Designing a minibinder against an XRE family transcriptional regulator

A methionine in a surface loop is the most distinctive residue of this site on an XRE family transcriptional regulator from Micrococcales. Around it lie a glycine, a proline and acidic side chains, with a tyrosine and several arginines on nearby helices. The starting design is a minibinder of 64 residues whose three helices all reach this methionine. All structures and outcomes described here come from computation, and none was measured in an experiment.

Target sequence: MATTVRHDQRPGLRAHEDSIRLPFSELVSQLRDILGVRVVAYIGGVKSARSVSTWAEGASKPSEADQQRLRDAFYAAALLRESYDATTVQSWFRGMNPALNDEAPAQVLREGDQMKAARDVITAAKSFAHIG

Starting binder sequence: GLEEKAKKMAKHILLMEFPSGKYTEEEKKEAFREYYEYLERMLPFYPPKSRKFALKLMEVLKSN

Computed backbone of the complex, before any changes:
């Protein structure tokens, strides 16, 4: 029901539900629309847009760990997209983040301890969403 | 030091923008300009330590 205004008391609820419930191929397709294919490739640990396309088409899947990493990225990206345009969300993922000791969210997700990285990046995303 | 951290972040930005590791000089300059403009919008919201780092990073992006 789209009757609520911008200050809906449930910020990020749909982003969270979608991160859990969307089929992986659809999640990748939507994540690519937010972050662009190159940032998705980086987070997914691949060098090529073709790999991302085959995931989005349902023609292949990465490891379960990589799938979860992309789901965690989706939660953060979709949450931020409620407040910011896609270009801003993409820049947020690429570079310094004060809540992450000035490290890049995409790097933290790709290289960090998986559960801690997801928690830290999603918390940072929630904080950034409230600035805007 | 701070300059070395900023140079590493600039390289990291390029790696995320160009995961293949291949890009032209023009592509690099455009990616750096885009991120520089993002930092200009974010600076007022950064705490002092991060603001110092962001300013140094902006210098590195500009002088690429």
């Amino acid at each position: 029901m789209a009757t609520t205004v911008r200050h809906d008391q449930r910020p990020g609820l749909r982003a969270h539900e979608d991160s859990i419930r969307l089929p992986f191929s659809e999640l990748v397709s939507q994540l690519r629309d937010i972050l662009g294919v190159r940032v998705v490739a980086y987070i997914g640990g691949v060098k090529s847009a073709r790999s991302v396309s085959t995931w989005a088409e349902g023609a292949s899947k990465p490891s379960e760990a990589d799938q979860q990493r992309l789901r965690d990225a989706f939660y953060a990206a979709a949450l931020l997209r409620e407040s910011y345009d896609a270009t801003t969300v993409q820049s947020w993922f690429r570079g310094m983040n004060p809540a992450l000791n000035d490290e890049a969210p995409a790097q933290v997700l790709r290289e960090g301890d998986q559960m801690k990285a997801a928690r830290d990046v999603i918390t940072a995303a929630k904080s950034f969403a409230h600035i805007g | 030091g701070l300059e070395e951290k900023a140079k590493k972040m600039a390289k990291h930005i390029l790696l995320m923008e160009f995961p293949s590791g291949k890009y032209t000089e023009e592509e690099k300059k455009e990616a750096f300009r885009e991120y520089y403009e993002y930092l200009e919008r974010m600076l007022p919201f950064y705490p002092p330590k991060s603001r110092k780092f962001a300013l140094k990073l902006m210098e590195v992006l500009k002088s690429n």

Each candidate carries one edit to the parent sequence, meaning the best binder found up to that point. Edits always refer to binder residues. The loop methionine is the target's Met96.

The first candidate carries p.His12Asn, in helix 1, and computed binding goes up. The histidine lies against the target's Tyr42 and Gln107 and hydrogen bonds to Gln107. Asparagine still touches Gln107 but forms a hydrogen bond with Tyr42. Elsewhere, binder Lys5 gains a bond to the backbone of target Asn101 and a salt bridge with Asp102, while binder Met9 loses some packing. An amide may suit the hydroxyl of Tyr42 better than the ring does, although the rearranged contacts could also contribute. This candidate becomes the parent sequence.

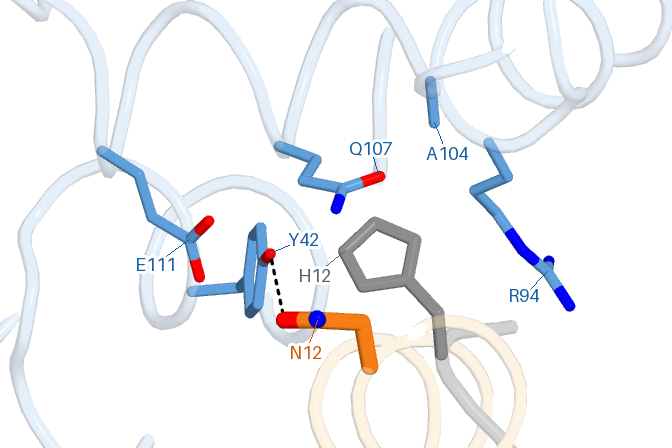
The p.His12Asn edit, with the old side chain in gray, the new one in orange and target residues, including Tyr42, Gln107 and Glu111, in blue. Throughout, dashed lines are the polar contacts of just the one model drawn; the discussion ignores those that don't recur across predictions.

Lengthening that side chain with p.Asn12Gln leaves computed binding about the same. Glutamine keeps the bond to target Tyr42 and the contact with Gln107, and adds a hydrogen bond to Glu111. The position appears to accept either amide, and the added bond brings no evident benefit. Asn12 stays.

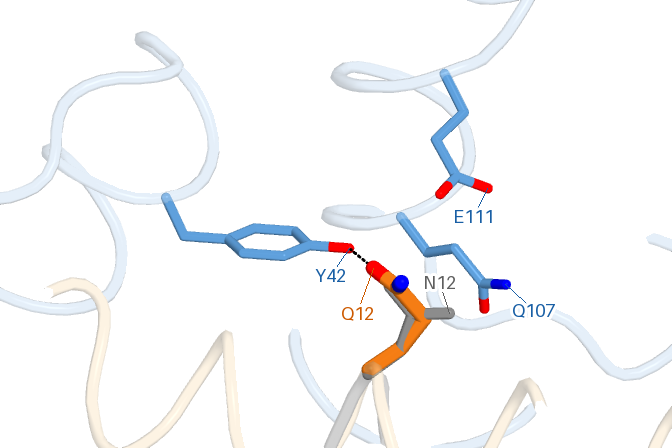
The p.Asn12Gln edit beside target Tyr42, Gln107 and Glu111.

With p.Ala54Pro, in helix 3, computed binding goes down. Both residues rest against target Met96, but binder Ser50, one turn earlier, loses its contact with target Pro98 and its hydrogen bond to Asp102. Proline lacks the backbone amide hydrogen that a helix uses, so it probably distorts this turn. The edit is dropped.

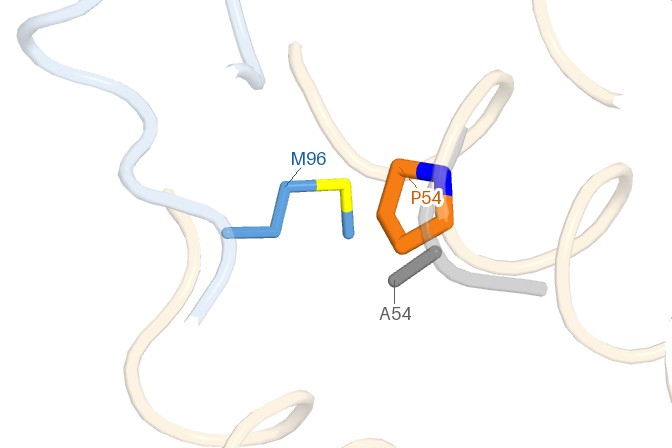
The p.Ala54Pro edit next to target Met96.

The next candidate has p.Tyr38Ala, in helix 2, and computed binding falls sharply. In the parent sequence the ring covers target Gly95, whereas alanine touches Ser91 in a shifted pose. Binder Met9 leaves target Met96, and the hydrogen bonds from binder Lys5 to Asn101 and binder Asn12 to Tyr42 disappear. Glycine leaves its backbone exposed, and a broad ring lying there plausibly helps orient the whole binder. Tyr38 is retained.

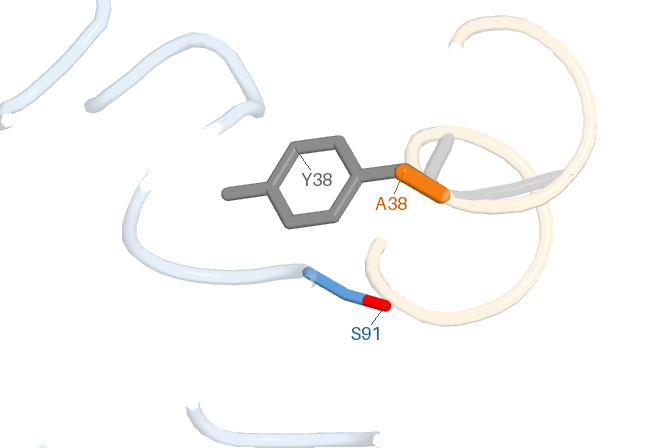
The p.Tyr38Ala edit near target Ser91, with the old binder laid onto the new pose.

Computed binding drops steeply with p.Ser50Pro, near the start of helix 3. Serine touches target Pro98 and hydrogen bonds to Asp102. Proline keeps the first contact but has no donor to offer the carboxylate, and the helix 1 bonds to target Asn101 and Tyr42 are lost too. Both the missing hydroxyl and the constrained backbone may be responsible. The parent sequence is unchanged.

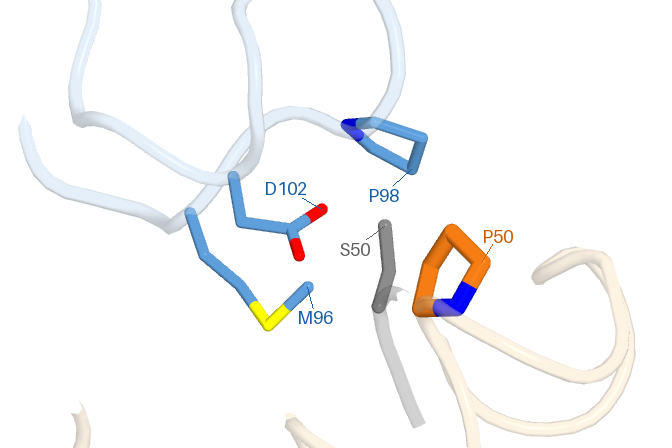
The p.Ser50Pro edit with target Met96, Pro98 and Asp102.

In helix 2, p.Tyr35Lys sends computed binding far down. Tyrosine lies against target Arg94 and hydrogen bonds to the backbone of both Arg94 and Met96. Lysine preserves the Arg94 interactions but loses the bond to Met96. A flexible, positively charged chain beside an arginine is probably a poor substitute for a rigid ring that holds its hydroxyl in place. The tyrosine stays.

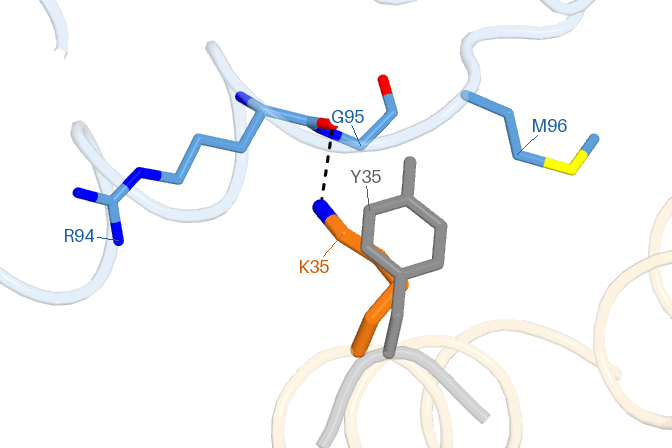
The p.Tyr35Lys edit alongside target Arg94, Gly95 and Met96.

The edit p.Lys49Ala, in helix 3, makes no appreciable difference to computed binding. Lysine only grazes target Asp102, and alanine makes no lasting contact. Opposite charges can evidently be near each other without contributing much. The edit is not carried forward.

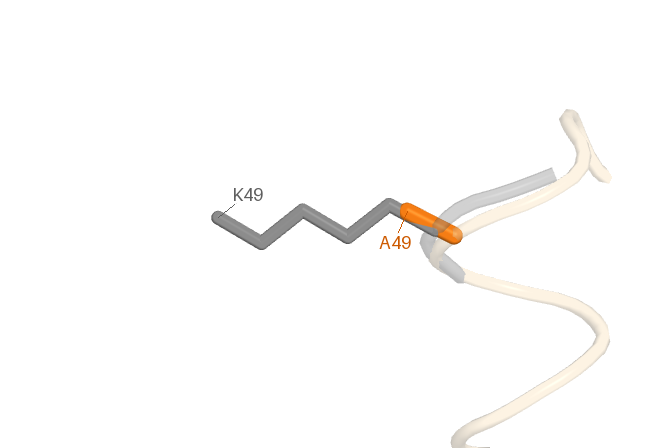
The p.Lys49Ala edit, with no target residue close enough to be drawn.

When p.Tyr46Ile is placed in the loop between helices 2 and 3, computed binding goes down. Tyrosine lies across target Met96 and Pro98, while isoleucine merely brushes Pro98. Binder Asn12 also moves its hydrogen bond from target Tyr42 to Gln107. The shorter, branched side chain seems unable to cover the same surface, and the candidate is set aside.

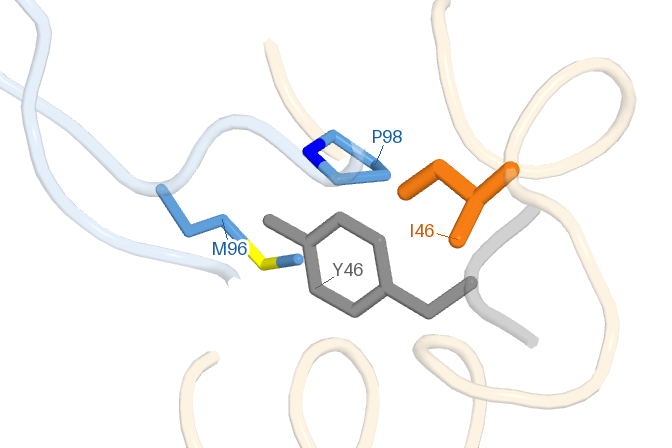
The p.Tyr46Ile edit beside target Met96 and Pro98.

At the same position, p.Tyr46Phe brings computed binding down by a large margin. Phenylalanine keeps the packing against target Met96 and Pro98, and the visible loss is the bond from binder Asn12 to target Tyr42. Both replacements lack the tyrosine hydroxyl, which suggests that it matters, yet it shows no hydrogen bond to the target in the parent sequence. The contacts do not explain why phenylalanine fares worse than isoleucine. Tyr46 remains.

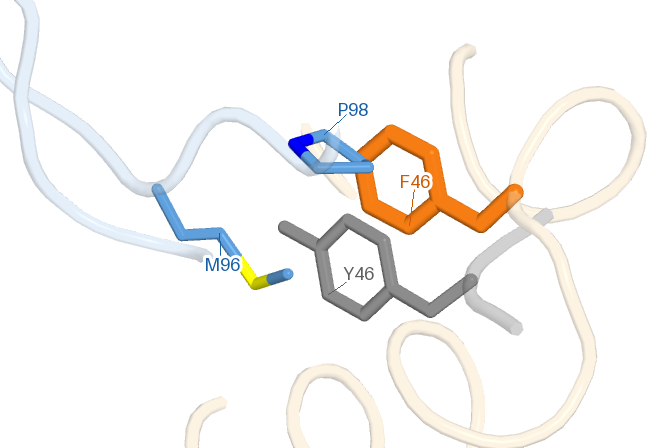
The p.Tyr46Phe edit beside target Met96 and Pro98.

Back in helix 1, p.Met9Leu lowers computed binding greatly. Either side chain touches target Met96, but with leucine, binder Lys5 loses its salt bridge to target Asp102 and binder Asn12 switches its bond from Tyr42 to Gln107. Leucine's forked end may fit this space less well and displace the helix. The edit is discarded.

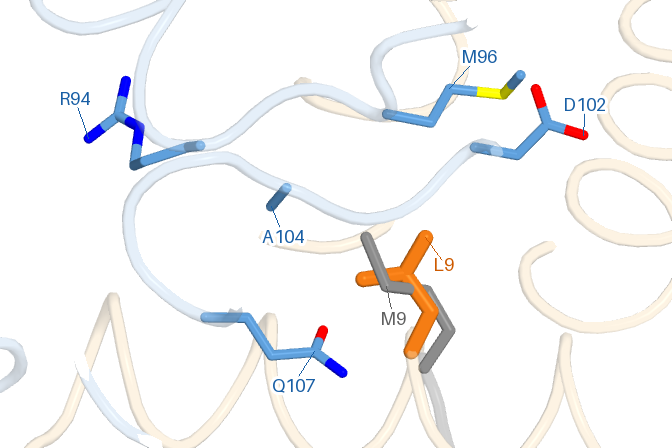
The p.Met9Leu edit among target residues including Met96, Asp102 and Gln107.

For the candidate with p.Ser50Gly, computed binding goes down. The serine's hydrogen bond to target Asp102 and its packing against Pro98 give way to glancing contacts with those residues and Met96. Glycine and proline both remove the hydroxyl, which supports a role for that bond, though both can also unsettle a helix. Ser50 is kept.

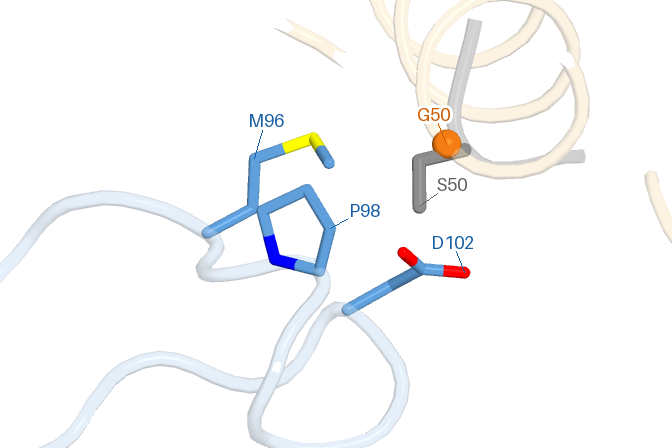
The p.Ser50Gly edit with target Met96, Pro98 and Asp102.

At the binder's C terminus, p.Asn64Leu leaves computed binding essentially level. Neither residue has a stable contact with the target. The salt bridge from binder Lys5 to target Asp102 disappears at no clear cost, suggesting that it is dispensable. The parent sequence stands.

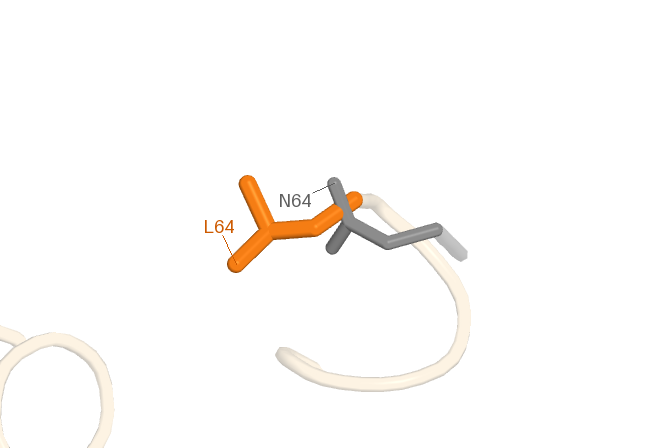
The p.Asn64Leu edit, with no target residue near enough to appear.

With p.Met9Phe, in helix 1, computed binding goes up. Phenylalanine keeps the methionine's contact with target Met96 and also reaches Glu103, while binder Asn12 settles against target Tyr42. The binder gives up the Lys5 salt bridge and a contact between its Met16 and target Ala104. Since leucine is also hydrophobic but fares poorly, shape and reach probably decide the result, with a flat ring spanning more of the target loop. This candidate becomes the parent sequence, carrying both Phe9 and Asn12.

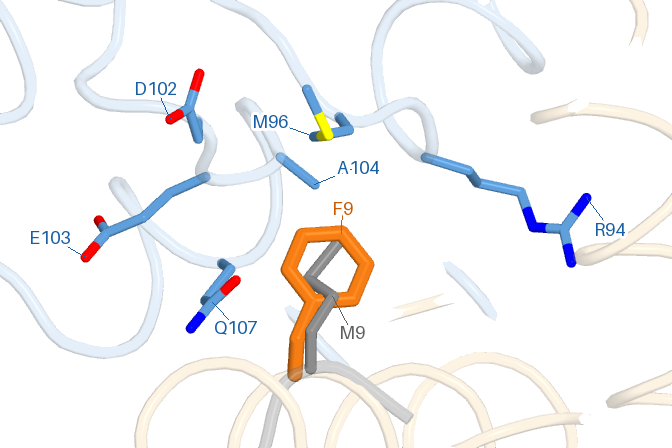
The p.Met9Phe edit among target residues including Met96, Glu103 and Ala104.

Farther along helix 1, p.Met16Ile takes computed binding sharply down. Both side chains lie against target Tyr42 and Arg94, but with isoleucine, binder Asn12 loses its hold on Tyr42 and binder Lys8 loses a salt bridge with target Glu111. Isoleucine branches close to the backbone and may crowd a space that slender methionine can thread. Met16 stays.

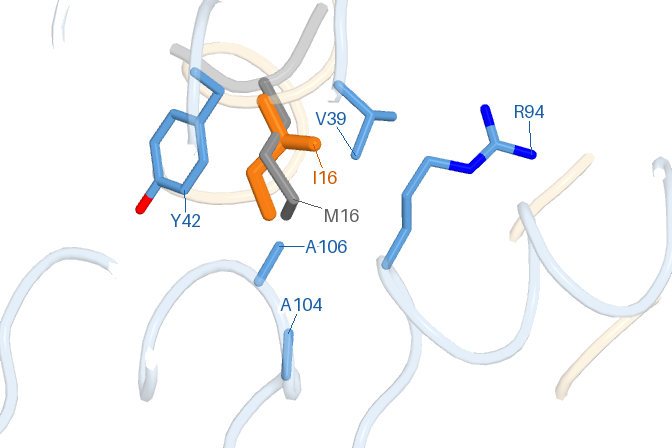
The p.Met16Ile edit near target Val39, Tyr42 and Arg94.

A large fall in computed binding follows p.Tyr38Gly. The ring's contact with target Gly95 is gone, and glycine scarcely reaches Ser91. The pose shifts, bringing binder Met42 against target Ser91 and Trp92 while helix 1 loses its polar links to target Asn101, Glu111 and Tyr42. As with alanine, removing the ring appears to unseat the binder, and the edit is dropped.

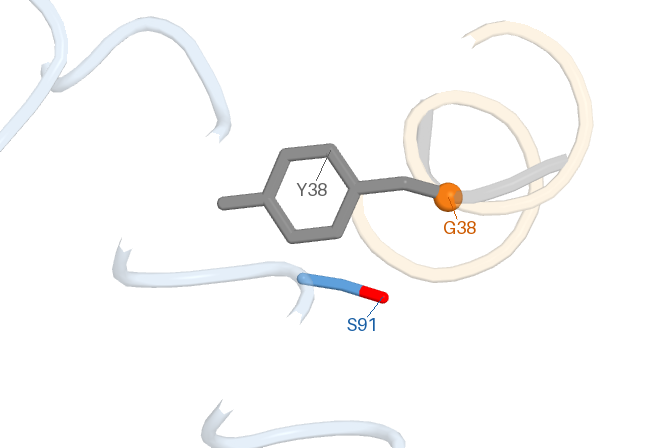
The p.Tyr38Gly edit near target Ser91, with the old binder superimposed on the new pose.

Computed binding holds roughly steady with p.Glu17Leu, at the end of helix 1. Glutamate forms salt bridges with target Arg38 and Arg94, whereas leucine bonds to Arg38 through its backbone. The salt bridges may offer little net gain because charged groups must shed water to pair, or the backbone bond may compensate. Glu17 remains in the parent sequence.

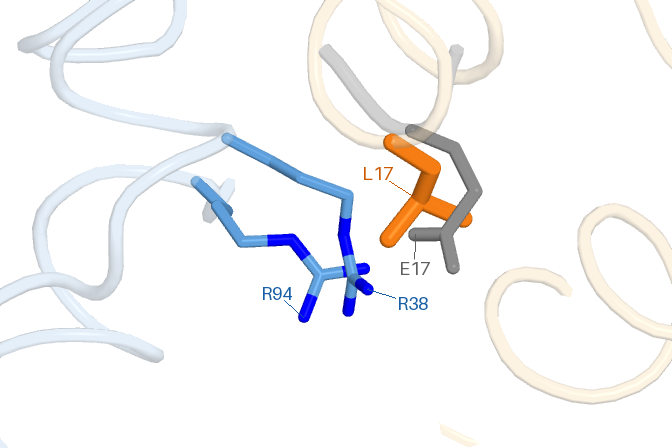
The p.Glu17Leu edit with target Arg38 and Arg94.

The candidate with p.Tyr38Ile shows a steep drop in computed binding. Isoleucine touches target Ser91 and Arg94 in place of Gly95, the pose shifts, and helix 1 again loses its links to target Asn101, Glu111 and Tyr42. Taken with alanine and glycine, this suggests that hydrophobic bulk cannot replace the tyrosine, although these edits do not separate its ring from its hydroxyl. Tyr38 is kept.

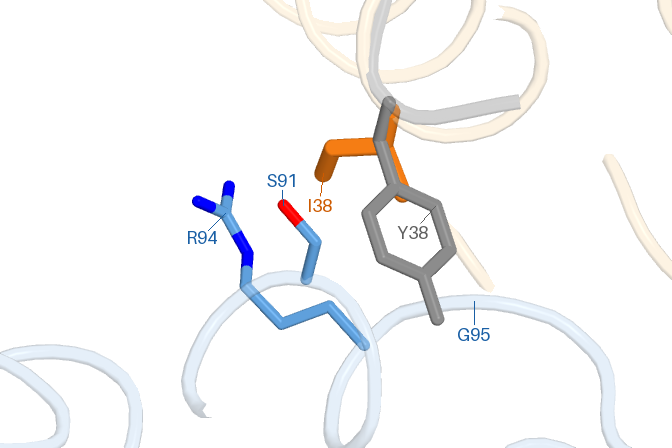
The p.Tyr38Ile edit with target Ser91, Arg94 and Gly95, the old binder overlaid on the new pose.

In helix 3, p.Phe53Arg drives computed binding far down. Phenylalanine rests against target Met96 and Asp102. Arginine gains a salt bridge with Asp102 but leaves Met96, and in the altered pose helix 1 loses the same polar links. The charge pair apparently cannot make up for the lost nonpolar cover over the methionine. The edit is not adopted.

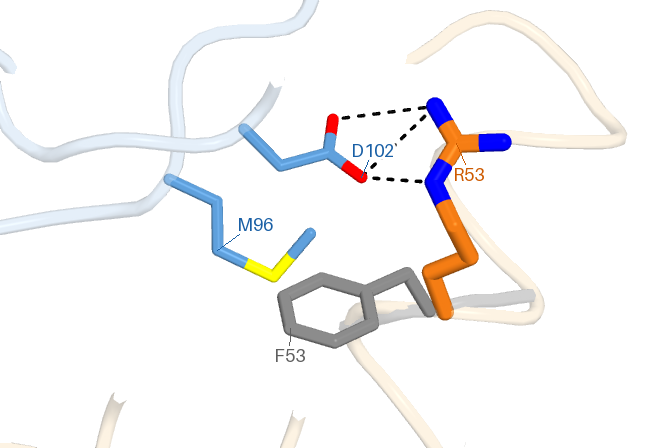
The p.Phe53Arg edit beside target Met96 and Asp102, with the old binder laid onto the new pose.

The best design overall combines p.His12Asn and p.Met9Phe. Its computed binding is far above that of the starting design, and its interface is predicted with confidence.

Final binder sequence: GLEEKAKKFAKNILLMEFPSGKYTEEEKKEAFREYYEYLERMLPFYPPKSRKFALKLMEVLKSN

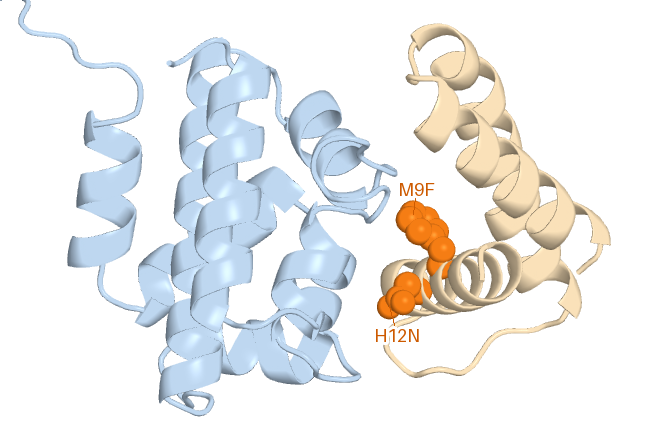
The whole final complex, with the target in pale blue, the binder in pale orange and the side chains that differ from the start as orange spheres.

For this target, the predictions favor a nonpolar enclosure around Met96, built from binder Phe9, Leu39, Tyr46, Phe53 and Ala54. Among the residues tried, phenylalanine does best at binder positions 9 and 53. Tyrosine does best at 35, where it bonds to the target backbone, at 38, where it covers Gly95, and at 46, where it also meets Pro98. Beside target Tyr42, they favor an amide at binder position 12 and unbranched methionine at 16, and opposite target Asp102, a serine at 50. Binder positions 17, 49 and 64 tolerate the edits tried without gaining from them. The predictions weigh against proline at 50 or 54, glycine at 50, small residues at 38, the branched aliphatic replacements tried at 9, 16, 38 and 46, removal of the Tyr46 hydroxyl, and exchanging the rings at 35 or 53 for a positive charge.